Designing a minibinder against a Burkholderiaceae multi-sensor hybrid histidine kinase

A site built largely from loops poses a chemical problem: greasy side chains lie among polar groups and exposed backbone, and a binder must cover the former without leaving the latter short of hydrogen bonds. The target here is a multi-sensor hybrid histidine kinase from Burkholderiaceae, possibly a single domain of it, and the binder is a helical protein of 89 residues.

Target sequence: MKTVLLVDDDPATIEAWTICMQEADCDVLCAYDGNAALALLAEHSVDIVVSDWMMPGLGGALLCQTMKNDNSLARIPFLMISGHPHPPAFVSYDGYLQKPVDMETLLSAVNRLCAAKTRPLY

Starting binder: SRRAERRLDRVADRFLEIEEREPELAARIMERGFGIGDPEEYGGMDREEALEFFREAARSSRQPSPEEAADAMERMIDEEVAEYEREQQ

Structure prediction before any mutation:
Amino acid sequence: MKTVLLVDDDPATIEAWTICMQEADCDVLCAYDGNAALALLAEHSVDIVVSDWMMPGLGGALLCQTMKNDNSLARIPFLMISGHPHPPAFVSYDGYLQKPVDMETLLSAVNRLCAAKTRPLY
Amino acid sequence: SRRAERRLDRVADRFLEIEEREPELAARIMERGFGIGDPEEYGGMDREEALEFFREAARSSRQPSPEEAADAMERMIDEEVAEYEREQQ
Repeated sequence: MKTVLLVDDDPATIEAWTICMQEADCDVLCAYDGNAALALLAEHSVDIVVSDWMMPGLGGALLCQTMKNDNSLARIPFLMISGHPHPPAFVSYDGYLQKPVDMETLLSAVNRLCAAKTRPLY
Repeated sequence: SRRAERRLDRVADRFLEIEEREPELAARIMERGFGIGDPEEYGGMDREEALEFFREAARSSRQPSPEEAADAMERMIDEEVAEYEREQQ
């Protein structure tokens, strides 16, 4: 059973993604900004982070880079989701999906990234 | 390599000069390059902090080598500068 950390400042998005992940037999943790996500990562074993890019406080890009700069978190896959058609050039996310994201596409990306588990270094 | 690090140091110095003179352009560089949309998340870096930021960004980038990361960063900044200058006409 996979533990998925969902990070988005929109409660409706969190609710929809939580239902999707739970129906796929995942344990779900939720955070509404990057700092809350880091607090959960310090206390829980997480298999993948699914995060919005633009959030108040600590955004998804800095959350991703903070995780990748921490040896204990660097191997956790990071799936970034955004309305923006072009991902940021120098952020080490493992996957990127442009909103709107249907649930099948989201689950497929989560399963693929969890199966791979390896990130290229630069 | 020492060569790639010197290039990344020049990228950092160039960014700090841009931030001082054209904060809006610096913000566009940070957003498009590094996904940082809030200037408070990067603003006010001294030179040592900026050097470390760009070196770490290069190490954690999707680029195959530090040399290619430096090349890509220089190209991205050049493109943003050129676009910004065209918009000022």

Every structure and binding outcome here is computed, and nothing is measured. Target residues are always labelled as such; all others belong to the binder. Each trial mutates the current lead, which at first is the starting design.

1. Q: M76, in helix 4, rests against target F90. The claim is that M76F impairs predicted recognition of the target. True? A: Not true; recognition is predicted to improve, and this becomes the current lead. F76 covers both target A89 and F90, while the backbones of E56 and R62 gain hydrogen bonds to target N69 and S92, respectively. A broad, rigid ring probably fits this patch better than flexible methionine.

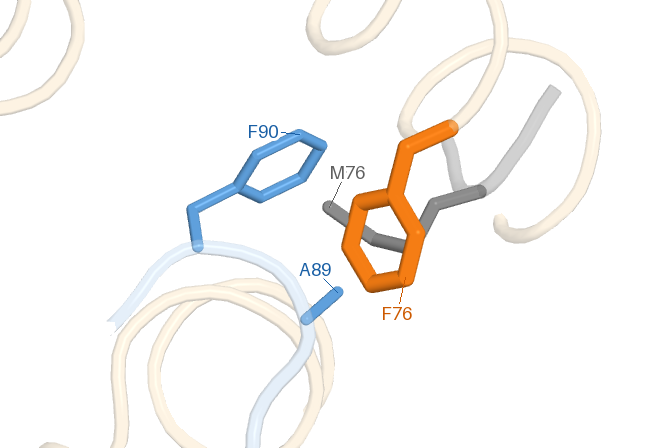
M76F beside target A89 and F90, with the old side chain gray, the new one orange and target residues blue. Only one of the repeated predictions is pictured each time, with dashes for its possible hydrogen bonds; only those that persist from model to model count as bonds in the text.

2. Q: E19 in helix 1 has no stable target contact, loop residue E41 lies against target L62, and the backbone of E56 in helix 3 bonds to target N69. How does the E19L, E41F, E56N variant stack up against the current lead on modelled binding? A: Ahead of it, and all three mutations carry forward. Their contact partners are unchanged. Phenylalanine plausibly suits a leucine neighbor better than glutamate does, but no single mutation can take the credit.

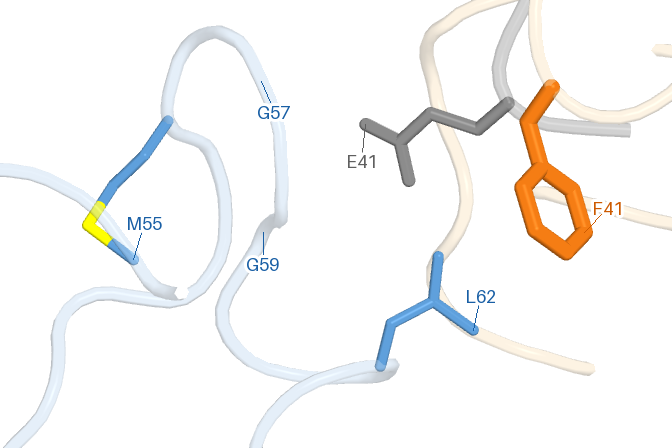
E41F with target M55, G57, G59 and L62.

3. Q: The backbone of loop residue G35 hydrogen-bonds to target W53. Pick the word for predicted binding with G35D: stronger or weaker? A: Much weaker, so the mutation is dropped. The binder can no longer be placed reliably. This loop may need glycine's small size or its freedom to adopt unusual backbone angles.

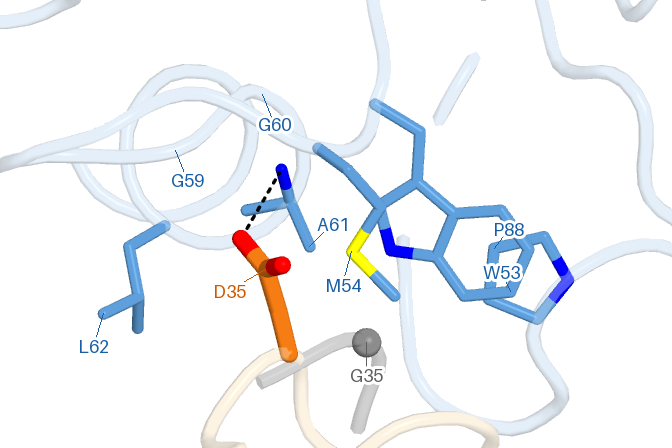
G35D among target residues including W53, M54, L62 and P88.

4. Q: F34, in helix 2, presses against target F90. True or false: F34M is expected to cost the binder some binding. A: True, much predicted binding is lost, and F34 stays. M34 still meets target F90, and the S61 backbone gains a hydrogen bond to target S92, so the contacts do not explain the loss. The ring may fill the space more snugly.

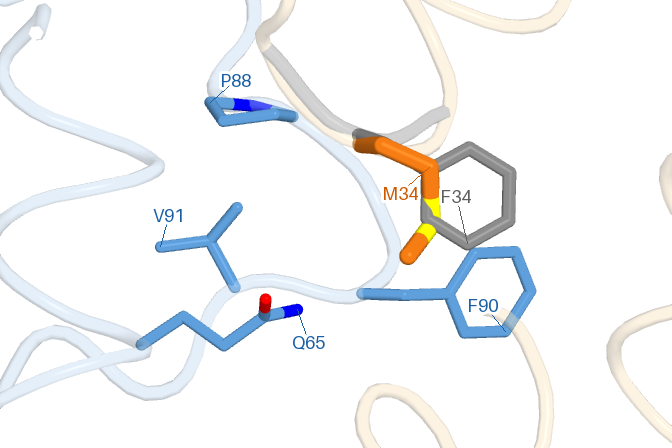
F34M with target Q65, P88, F90 and V91.

5. Q: F53, in helix 3, only grazes target L62 and Q65. Does F53Q reduce predicted affinity? A: No, computed affinity seems steady, and the current lead stands. Q53 brushes the same residues, suggesting that this marginal contact depends little on side-chain polarity.

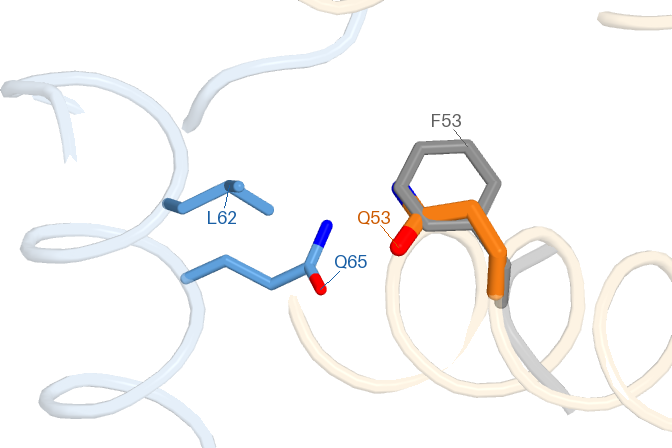
F53Q near target L62 and Q65.

6. Q: G33, in helix 2, hydrogen-bonds backbone to backbone with target A89 and F90. Suppose G33W is said to impair modelled recognition. True? A: True, predicted recognition is severely impaired, and glycine stays. No dependable bound arrangement emerges. With the main chains so close, there is probably too little room for tryptophan.

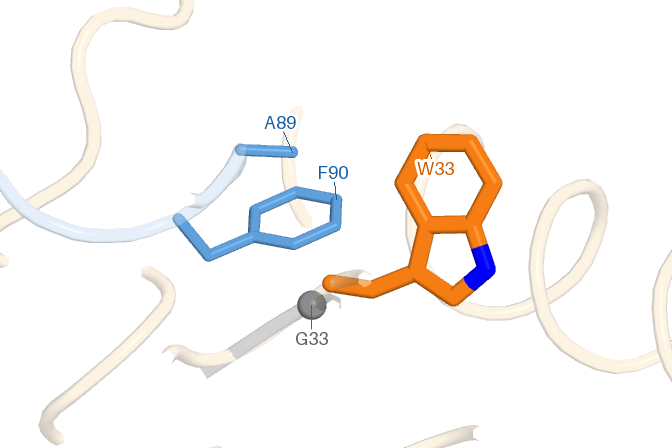
G33W beside target A89 and F90.

7. Q: Loop residue G37 scarcely reaches target M54. How does G37Y compare with the current lead on predicted binding? A: Roughly level, and it is not adopted. Y37 lies against target W53, M54 and H84 and hydrogen-bonds to that histidine. The cost of ordering and desolvating tyrosine may cancel what these contacts offer.

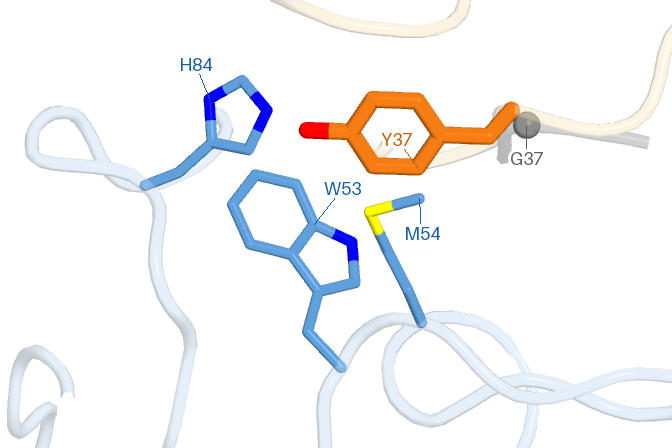
G37Y with target W53, M54 and H84.

8. Q: Loop residue I36 sits against target L62. Is modelled binding stronger or weaker with I36F? A: Far weaker, so I36 remains. F36 still touches target L62, but F41 no longer does. The larger side chain seems to crowd its neighbor off their shared leucine.

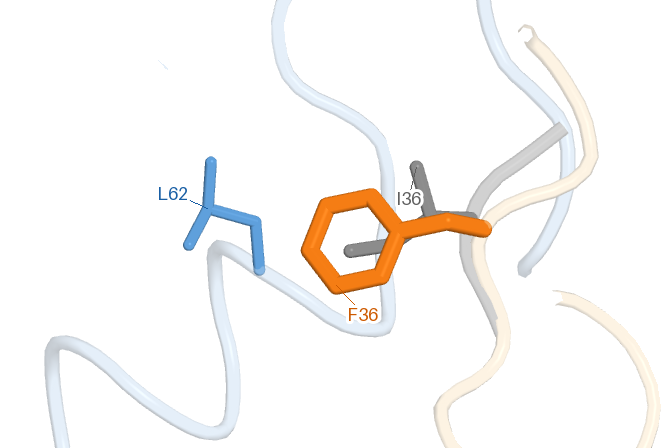
I36F beside target L62.

9. Q: E31, in helix 2, leans on target M54. True or false: E31Y sacrifices some predicted binding. A: False; modelled binding is retained, and the current lead is unchanged. Y31 contacts target W53, M54 and H84, with a hydrogen bond to the histidine. As at position 37, reaching this patch with tyrosine appears to bring no net benefit.

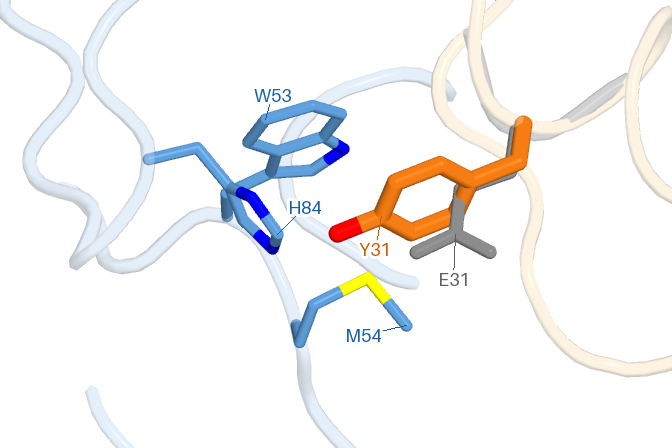
E31Y with target W53, M54 and H84.

10. Q: The G35 backbone bonds to target W53, F41 touches target L62, and F76 covers target A89 and F90. Do G35S, F41M and F76A together reduce computed affinity? A: Yes, predicted affinity falls sharply, and the set is discarded. The binder's placement becomes uncertain. Losing glycine is a suspect, given G35D, but alanine also removes the ring at 76, and the effects cannot be separated.

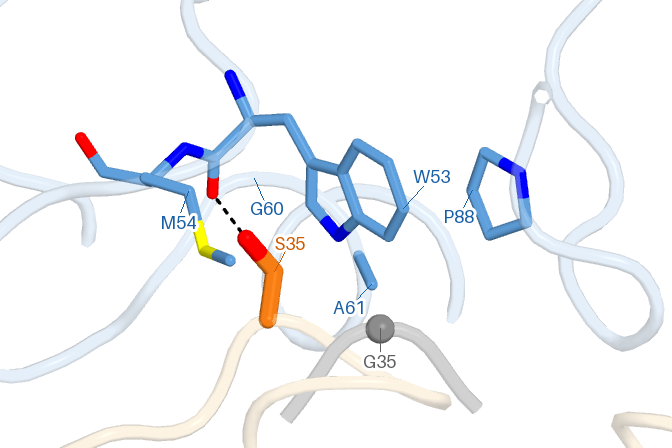
G35S with target W53, M54, G60, A61 and P88.

11. Q: F41 meets target L62, the backbone of S60 in helix 3 bonds to target S92, and A72 in helix 4 touches target F90. Combining F41Y, S60D and A72V would impair predicted recognition. True? A: True, modelled recognition suffers greatly, and none is kept. Y41 adds contacts with target G57 and L58, bonding to the latter's backbone, while D60 and V72 keep their partners. However, N56 loses its bond to target N69, and R62 lets go of target S92. Added charge or bulk may displace that side of the interface.

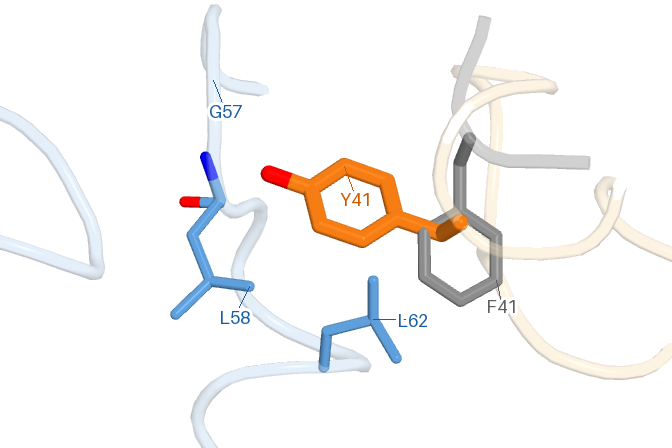
F41Y with target G57, L58 and L62.

12. Q: E31 touches target M54, I36 meets target L62, and loop residue R62 hydrogen-bonds to target S92 and Y93. Where does the E31T, I36Y, R62N variant stand against the current lead on predicted binding? A: Far behind, so it is set aside. T31 shifts to target W53, and N62 holds target S92 but loses the bond to the target Y93 backbone. Y36 touches target L62 while F41 loses it, echoing I36F and suggesting crowding as one cause.

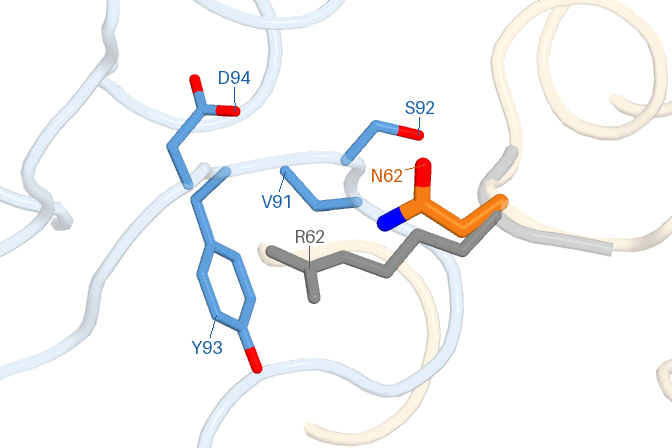
R62N with target V91, S92, Y93 and D94.

13. Q: S60 bonds to target S92 through its own backbone. Which word fits predicted binding with S60A: stronger or weaker? A: Stronger, and this becomes the current lead. A60 keeps that bond, adds a backbone bond to target N69 and nestles against target Q65. Alanine favors helices and has no hydroxyl to desolvate, which may help helix 3 settle against the target.

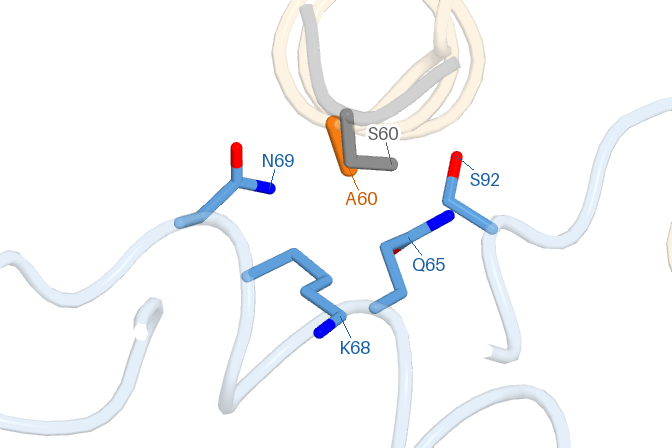
S60A with target Q65, K68, N69 and S92.

14. Q: E31 contacts target M54, F41 contacts target L62, and the N56 backbone bonds to target N69. True or false: E31T, F41V and N56R together cost some modelled binding. A: False; predicted binding holds, though the set is not adopted. T31 and V41 only skim the target, and A60 loses its bond to target N69. R56 keeps its backbone bond and also lies against that asparagine, perhaps offsetting the losses.

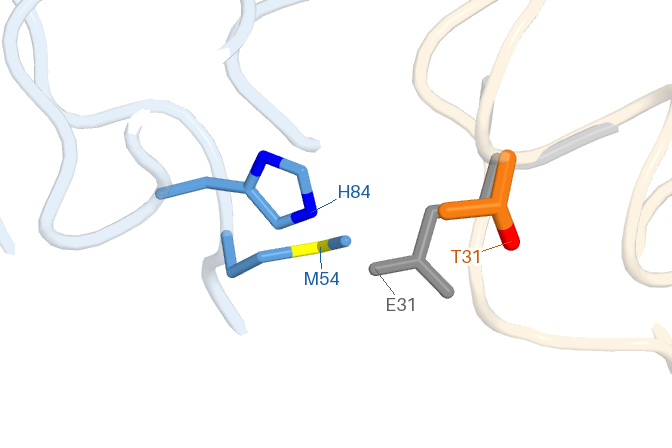
E31T near target M54 and H84.

15. Q: A27 in helix 2 and loop residue Q63 have no lasting target contact, while G37 grazes target M54. Do A27F, G37V and Q63Y reduce predicted affinity? A: No, computed affinity seems to increase, and all three join the current lead. V37 takes over the target M54 contact from E31, Y63 meets target F90, and R62 gains a bond to the target V91 backbone. F27 has no regular partner on the target. The added nonpolar packing may be responsible, but no mutation is tested alone.

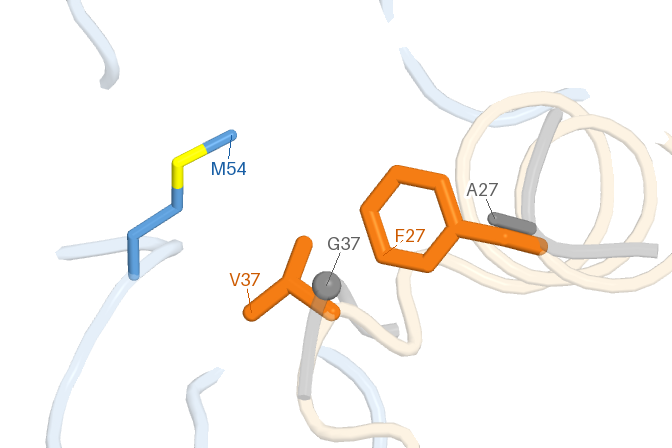
G37V and A27F, with target M54.

16. Q: E31 now only brushes target W53, M54 and P88. The claim is that E31V impairs modelled recognition. True? A: Not true; predicted recognition stays steady, and E31 is kept. V31 makes glancing contact with target W53 and P88, consistent with a tolerant position at the rim.

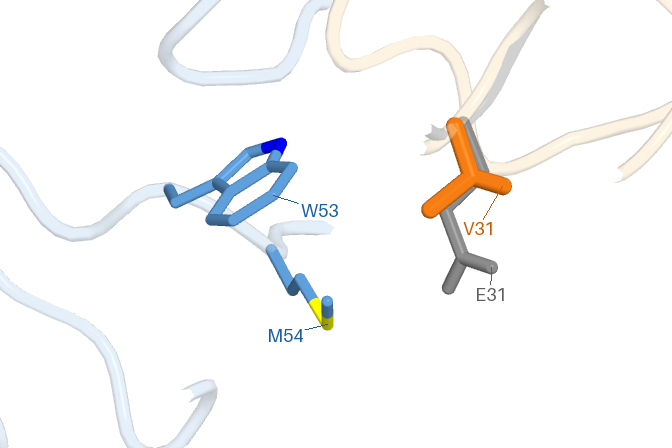
E31V near target W53 and M54.

17. Q: F76 rests on target A89 and F90. How does F76I stack up against the current lead on computed binding? A: Far behind it, so F76 stays. I76 touches the same residues, and A57 and S61 even gain contact with target F90, so the contacts alone do not explain this. Since methionine also trails phenylalanine here, the flat aromatic shape probably matters beyond simple greasiness.

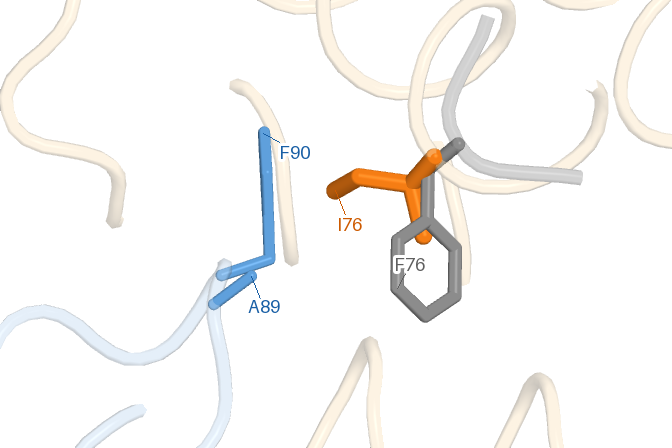
F76I beside target A89 and F90.

18. Q: A70, in helix 4, makes no persistent target contact. Is binding expected to be stronger or weaker with A70L? A: Neither; it is predicted to be about equal, and A70 remains. L70 also finds no partner on the target, which likely explains the indifference.

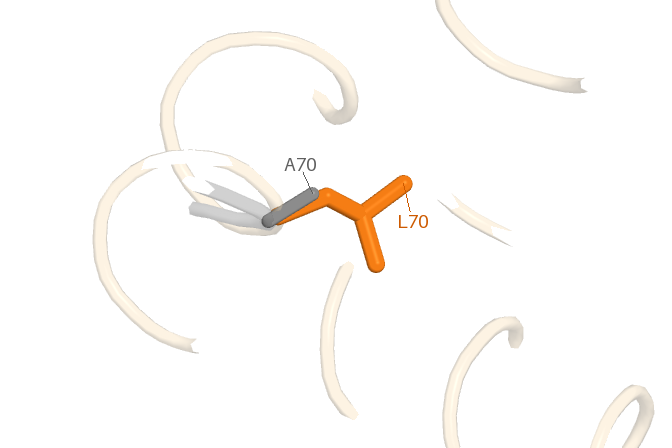
A70L, with no target residue close enough to draw.

19. Q: G33 pairs with the backbone of target A89 and F90, F53 skims target L62 and Q65, and A69 in helix 4 grazes target F90. True or false: G33A, F53L and A69P together cost predicted binding. A: True, much modelled binding is lost, and none is kept. A33 retains the backbone bonds and presses on target F90, while L53 and P69 lack stable target contacts. N56 gains packing against target N69, but A60 loses target Q65 and N69, and R62 loses target V91. The new methyl group may shift the binder, or proline may distort helix 4.

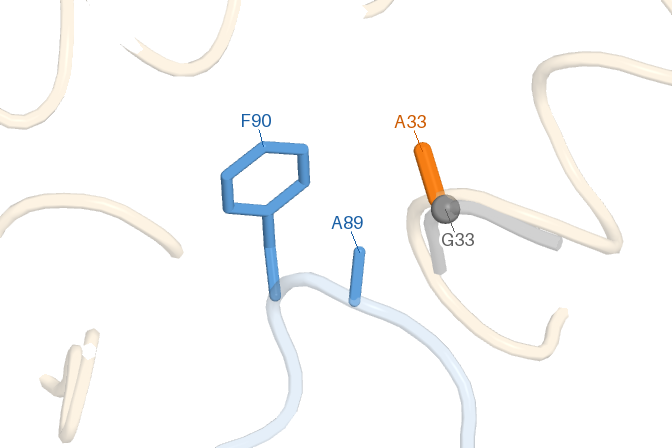
G33A beside target A89 and F90.

The best design comes from trial 15 and carries E19L, A27F, G37V, E41F, E56N, S60A, Q63Y and M76F. It is predicted to bind far better than the start, with a confidently modelled interface.

Final binder: SRRAERRLDRVADRFLEILEREPELAFRIMERGFGIVDPEFYGGMDREEALEFFRNAARASRYPSPEEAADAMERFIDEEVAEYEREQQ

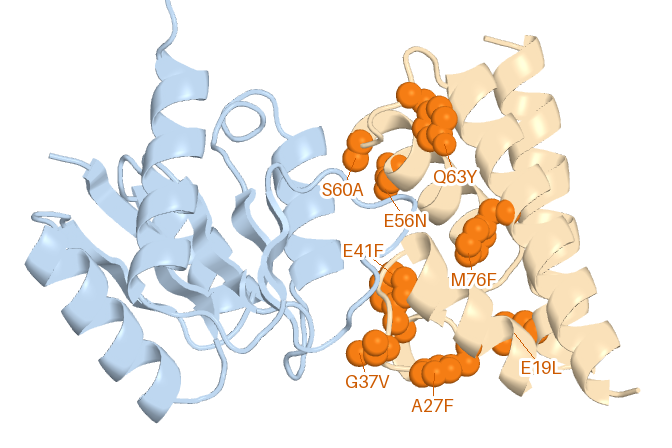
The whole final complex, with the target pale blue, the binder pale orange and side chains that differ from the start as orange spheres.

The predictions favor a binder that surrounds target F90 with F34, Y63, A72, M73 and F76, with phenylalanine preferred at both 34 and 76. Backbone hydrogen bonds run from R32 and G33 to the target A89 and F90 segment, and from G35 to target W53. Glycine is the favored choice at 33 and 35. Nearby, nonpolar side chains cover nonpolar partners: I36 and F41 share target L62, and V37 meets target M54, although the separate value of F41 and V37 is untested. On the polar side, the predictions favor a small alanine at 60, backbone bonds from 56 and 60 to target N69, and keeping R62 along target V91 to Y93.

They argue against adding side chains at 33 or 35, placing an aromatic ring at 36, or removing the ring at 34 or 76. Positions 31, 53 and 70 tolerate the single mutations tried, and reaching target H84 with tyrosine brings no predicted gain. At this site, a close fit appears to matter more than extra contacts.